Mutations in a minibinder against Desulfitobacterium pyruvate kinase

The target was pyruvate kinase from Desulfitobacterium, possibly a single domain of it: MKGIIDRFEGEFAVIEQEDRVIINVPRHALPREAKEGDSLVLSNGEYLIDPSETAKRKKRIEELSRELWE

The starting design was an 84-residue minibinder: SRVQLLIDVVEQIFSEFGSPEGRDKVEELLSGLRVLAKESGKEKRRELSEKIYNIAERIRDNPGVPYAVKQIAEIVMRFLRGYQ

A model of the two together, with the target as the first chain:
């Protein structure tokens, strides 16, 4: 599973998966440093932050918006 | 127009990254931007720009709003700050 932390609602993180599927994951099941916008991967039953995917998403948004700043 | 360019960018970002829960907020921004794109009056454009900026600011600061929508709001705010 891959997804992004969309937001936090109480003791849950709202995760959007690749298919726009929304799941709720308990905050305690995530790395304590996890924040909104981080990409997650489920590996061997654990949720891990994927820094490469996080940066890739940020870069794509910068690419899409680049011409606004020209 | 540069406002139309912003509309296109917002639509593309939401298409690639937006969650369904954020659609109403993004449409509120787009609705305002579409009016701004058609407005030729300098005073009215300034009024619309400020109104849209305030909407975007509230979206950015709302913890219950999807992350992609907050990112869109920040882009809209940055654009409007430089649009003057």
């Amino acid at each position: 599973m891959k997804g992004i932390i969309d937001r936090f609602e109480g003791e849950f993180a709202v995760i959007e998966q690749e298919d726009r599927v929304i799941i709720n994951v308990p905050r305690h099941a995530l790395p304590r440093e996890a924040k909104e916008g981080d990409s997650l991967v489920l590996s061997n039953g654990e949720y891990l932050i994927d820094p490469s995917e996080t940066a890739k998403r940020k870069k794509r948004i910068e690419e899409l918006s680049r011409e606004l700043w020209e | 127009s540069r406002v139309q360019l912003l509309i296109d960018v917002v639509e593309q970002i939401f298409s690639e990254f937006g969650s369904p829960e954020g659609r109403d907020k993004v449409e509120e921004l787009l609705s305002g931007l579409r009016v701004l794109a058609k407005e030729s009056g300098k005073e009215k454009r300034r009024e619309l720009s400020e109104k849209i900026y305030n909407i975007a600011e509230r979206i950015r600061d709302n913890p219950g709003v999807p992350y992609a929508v907050k990112q869109i709001a920040e882009i809209v705010m940055r654009f409007l700050r430089g649009y003057q």

Every structure and ranking here came from a computed prediction of the interface, not from measurement.

The mutant S19H/R78W ranked lower than the starting design. Binder Ser19, in a loop, had only grazed target Glu16 and Arg20, whereas histidine rested against the glutamate and hydrogen-bonded to the arginine's backbone. In helix 4, Trp78 kept contact with target Trp69, but binder Ile75 and Phe79 lost theirs, perhaps through crowding. Neither mutation could be blamed individually.

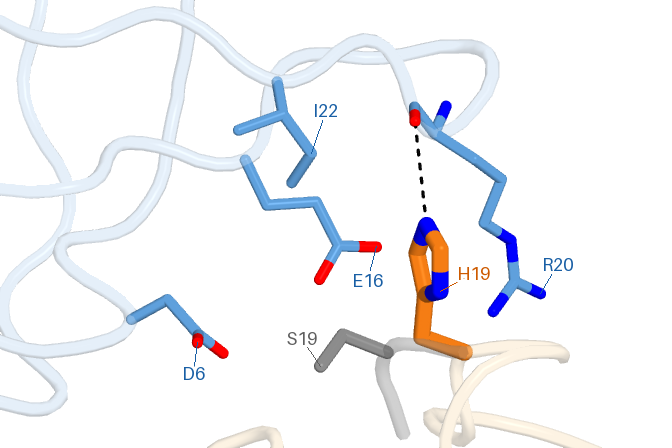
S19H, with the old side chain in gray, the new one in orange, and target Asp6, Glu16, Arg20 and Ile22 in blue. These views use one predicted model apiece and draw its polar contacts as dashes; the description keeps to bonds found in a majority of the models.

S19R ranked higher than the start and became the best design so far. The arginine formed salt bridges with target Asp6 and Glu16 and lay against target Ile22. Pairing with these acidic strand residues probably outweighed the nearby positive charge of target Arg7 and the loss of binder Ser15's backbone hydrogen bond to target Arg20.

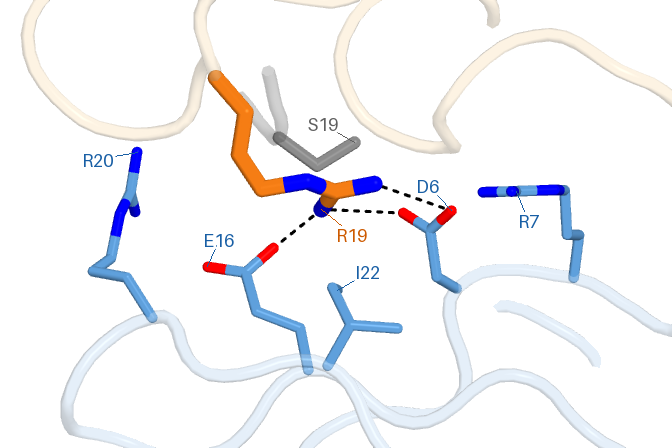
S19R with target Asp6, Arg7, Glu16, Arg20 and Ile22.

Adding G64K gave a mutant that ranked higher again, and S19R/G64K was carried forward. The loop lysine only brushed target Arg7 and Glu9. Elsewhere, binder Tyr67 gained contact with target Ile4, and binder Glu21 no longer sat near the like-charged target Asp6, so the benefit may have been indirect.

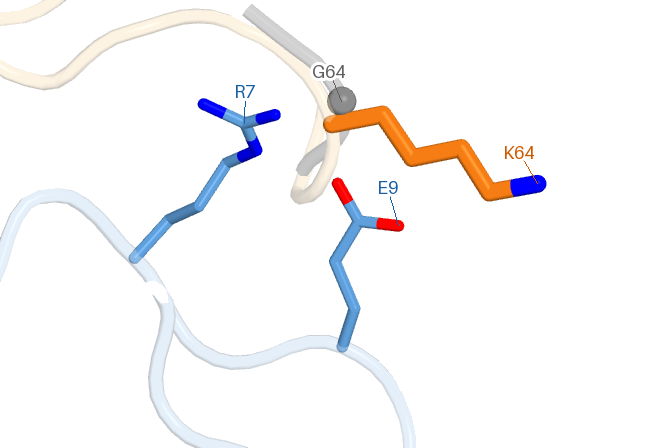
G64K with target Arg7 and Glu9.

K70N ranked far lower than the best design so far. Lys70 in helix 4 had formed a salt bridge with target Glu36, while the shorter, neutral asparagine found no stable partner. The bridges from binder Arg19 to target Asp6 and binder Glu21 to target Arg7 also disappeared, suggesting that the lysine helped position the wider interface.

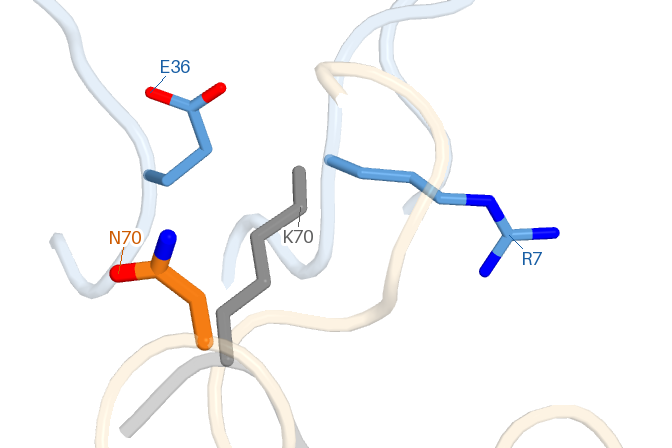
K70N with target Arg7 and Glu36.

The pair I13V/K64Q ranked lower and was dropped. In helix 1, the smaller Val13 still met target Ile61 and Leu64, and Gln64 stayed at the fringe of target Arg7, Phe8 and Glu9. Binder Tyr67 lost contact with target Ile4. Reduced hydrophobic bulk or the lost charge could each have contributed.

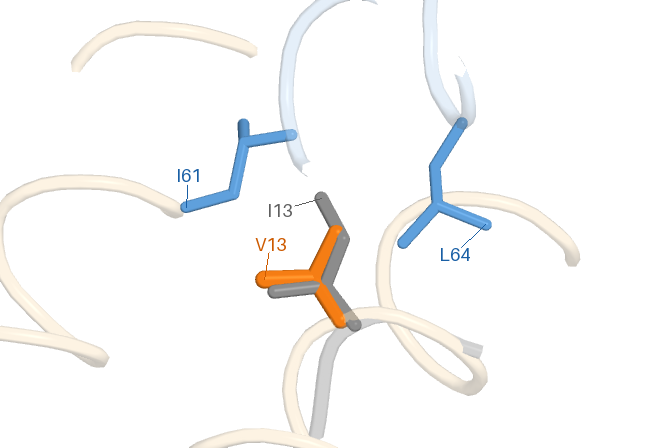
I13V with target Ile61 and Leu64.

L5R left the ranking essentially unchanged and was not kept. Leu5 in helix 1 had leaned on target Glu67 and Leu68, which arginine hardly reached, and binder Tyr67 parted from target Ile4. These contacts appeared to matter little.

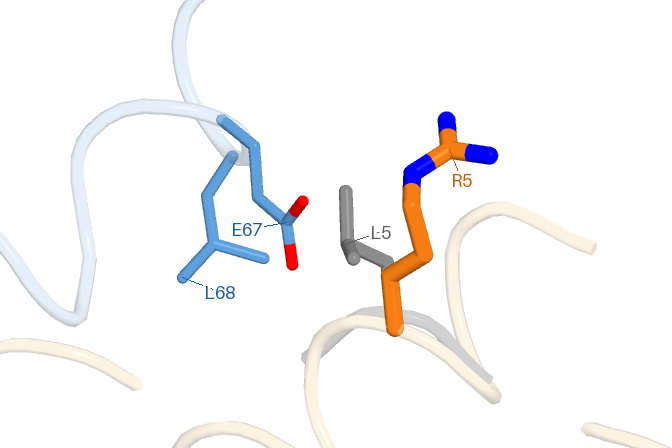
L5R with target Glu67 and Leu68.

With K64E, the design ranked far lower. The glutamate remained marginally in touch with target Arg7 and lost the lysine's faint contact with target Glu9. Such small contact changes did not explain the drop, although longer-range repulsion from the target's acidic residues was one possibility.

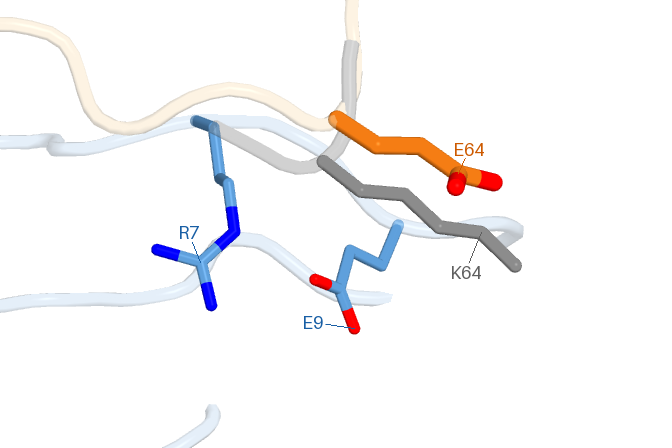
K64E with target Arg7 and Glu9.

Y67S/Q71Y, both in helix 4, ranked far lower. Binder Tyr67 had covered target Ile4, Asp6, Glu36, Gly37 and Arg57; serine hydrogen-bonded to Asp6 and Arg57 but gave up most of that surface. Tyr71 traded a hydrogen bond to target Arg57 for contact with target Ile61, and the binder's salt bridges to target Asp6 and Arg7 broke. Losing the ring at position 67 was a plausible cause, but its effect was not isolated.

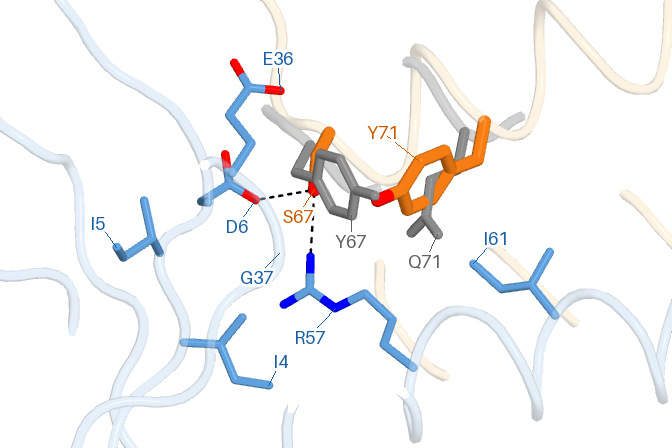
Y67S/Q71Y with target Ile4, Asp6, Glu36, Gly37, Arg57 and Ile61.

A68Y ranked about level with the best design so far and was set aside. Ala68 in helix 4 had scarcely reached target Arg57, and the much larger tyrosine only skimmed that residue and target Asp6. Binder Glu21 again came close to the negative charge of that aspartate.

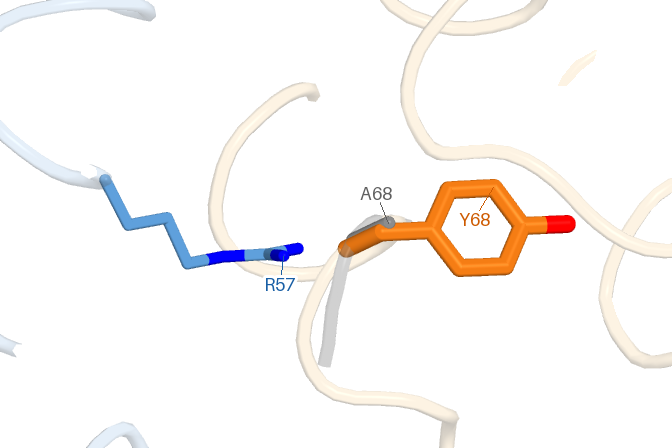
A68Y with target Arg57.

The R19Y mutant ranked far lower. Tyrosine hydrogen-bonded to target Asp6 and Arg7 and lay against target Asp6, Glu16, Arg20 and Ile22, but the arginine's salt bridges were gone. Broad neutral contact apparently could not replace charge pairing at this acidic patch.

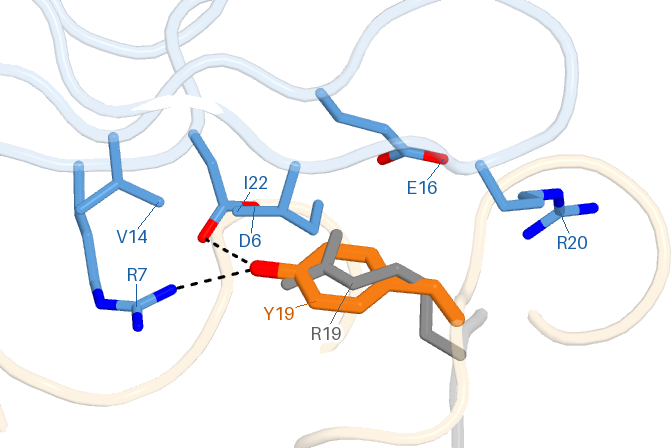
R19Y with target Asp6, Arg7, Glu16, Arg20 and Ile22.

Together, L5N/A68W ranked lower. Asn5 retained only a trace of the leucine's contact with target Leu68, Trp68 merely grazed target Asp6, and binder Glu21 approached the same aspartate. The mutant thus gave up hydrophobic contact without gaining a substantial replacement, though each mutation's share remained unclear.

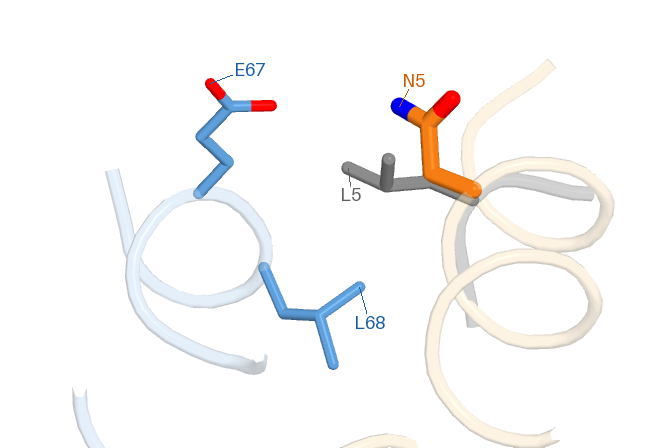
L5N with target Glu67 and Leu68.

R19K ranked far lower, despite preserving the charge. Lysine kept the salt bridge to target Glu16 but lost the one to target Asp6 and the contact with target Ile22. Binder Glu16 also lost its backbone hydrogen bond to target Arg20. Arginine's broad guanidinium group probably spanned the acidic residues in a way that lysine's amine could not.

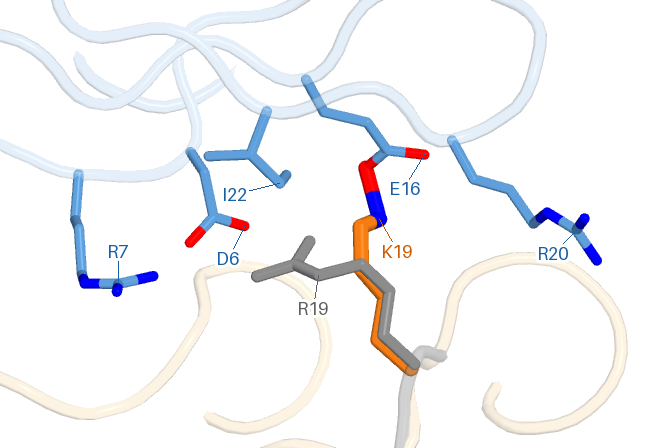
R19K with target Asp6, Arg7, Glu16, Arg20 and Ile22.

The ranking held steady with R78K, which was not retained. Lysine lay against target Trp69 from helix 4, as arginine had. This contact likely relied on the aliphatic stretch that both side chains share.

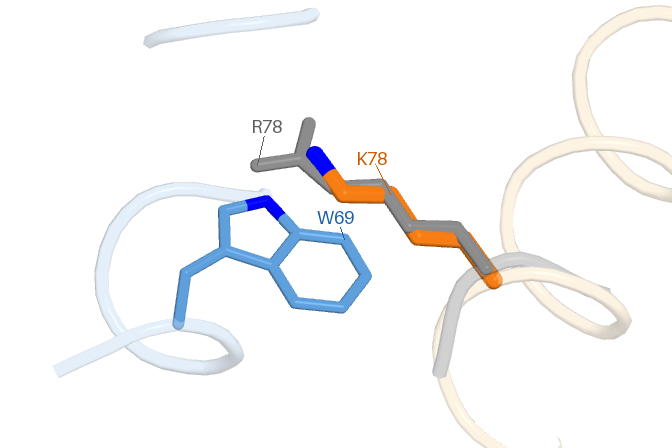
R78K with target Trp69.

A68Y/G82R ranked higher, and both mutations joined S19R/G64K in the best design so far. This time Tyr68 settled against target Ile4 and Ile61 and hydrogen-bonded to target Arg57, while binder Tyr67 released Ile4 and binder Gln71 released Arg57. A ring tipped with a hydroxyl suits such a mixed hydrophobic and polar site. Arg82, near the end of helix 4, made no lasting contact with the target. Because A68Y alone had been neutral, G82R appeared to contribute, by itself or with the tyrosine, but the contacts did not show how.

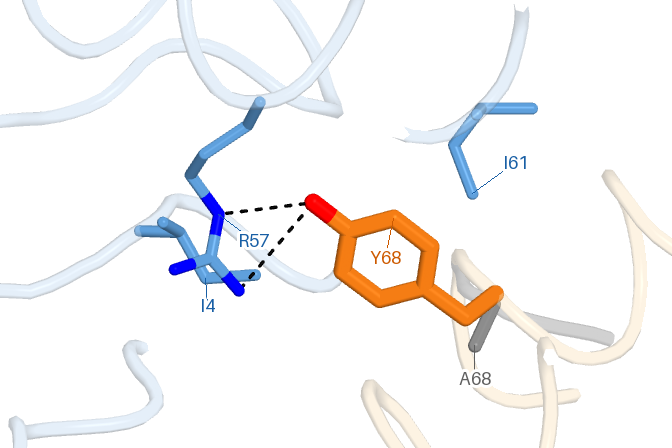
A68Y with target Ile4, Arg57 and Ile61.

Made in this new design, E21Q ranked far lower. The loop glutamate had formed a salt bridge with target Arg7, whereas the similarly sized but neutral glutamine had no steady partner. Binder Tyr68 also lost its hold on target Ile4, Arg57 and Ile61, suggesting that the charge pair helped seat the binder.

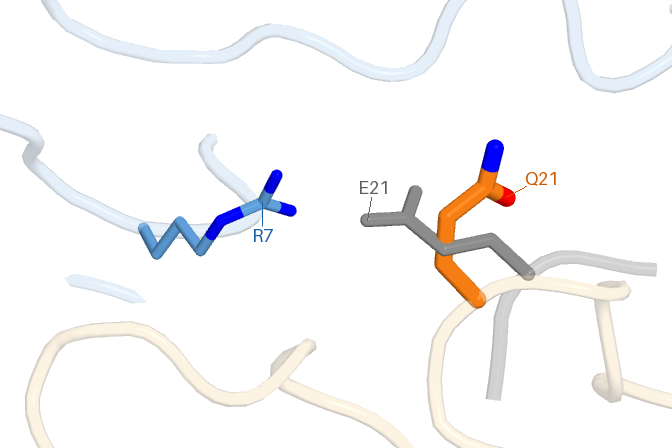
E21Q with target Arg7.

F17I also ranked far lower. Phe17 in helix 1 had contacted target Arg57, Arg60 and Ile61, of which isoleucine kept only Ile61. Binder Ile13 lost target Ile61, and binder Tyr68 lost target Ile4 and Arg57. The flat ring probably fitted along the arginines better than a shorter, branched side chain.

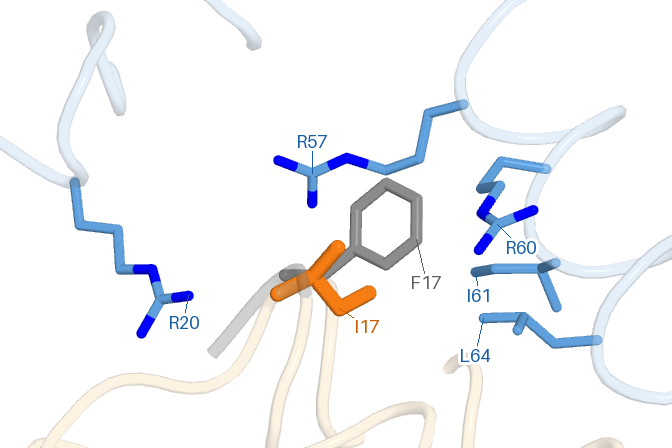
F17I with target Arg20, Arg57, Arg60, Ile61 and Leu64.

The best design overall, S19R/G64K/A68Y/G82R, ranked far higher than the start and had a confidently predicted interface: SRVQLLIDVVEQIFSEFGRPEGRDKVEELLSGLRVLAKESGKEKRRELSEKIYNIAERIRDNPKVPYYVKQIAEIVMRFLRRYQ

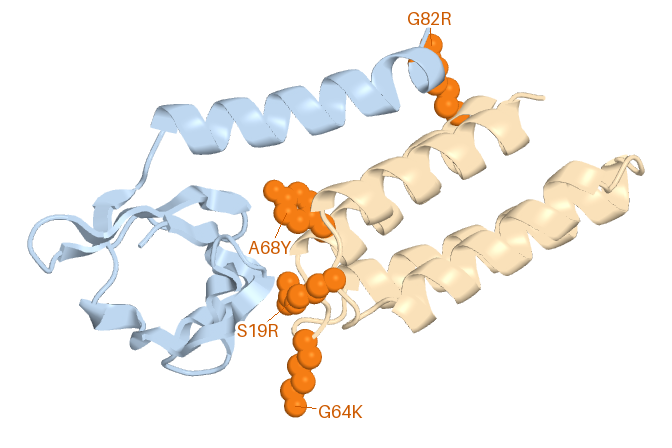
The final complex, with the target in pale blue, the binder in pale orange and the S19R/G64K/A68Y/G82R side chains as orange spheres.

Against this target, the predictions favored specific charge pairs: binder Arg19 with target Asp6 and Glu16, binder Glu21 with target Arg7, and binder Lys70 with target Glu36. They also favored an aromatic ring at binder position 17, against target Arg57, Arg60 and Ile61. The best design placed Tyr67 over target Asp6, Glu36 and Gly37, and Tyr68, which was part of a gain only when accompanied by Arg82, against target Ile4, Arg57 and Ile61. Its hydrophobic Leu6, Val9, Ile13, Ile75 and Phe79 covered the target's helical face from Ile61 to Trp69, although most of these were never varied.

The predictions tolerated arginine at binder position 5 and lysine at 78, and preferred lysine at 64. The changes they disfavored were lysine or tyrosine in place of Arg19, neutral amides at 21 or 70, glutamate at 64 and isoleucine at 17. Serine at 67 and tryptophan at 78 were also suspect, though each was tested only alongside another mutation.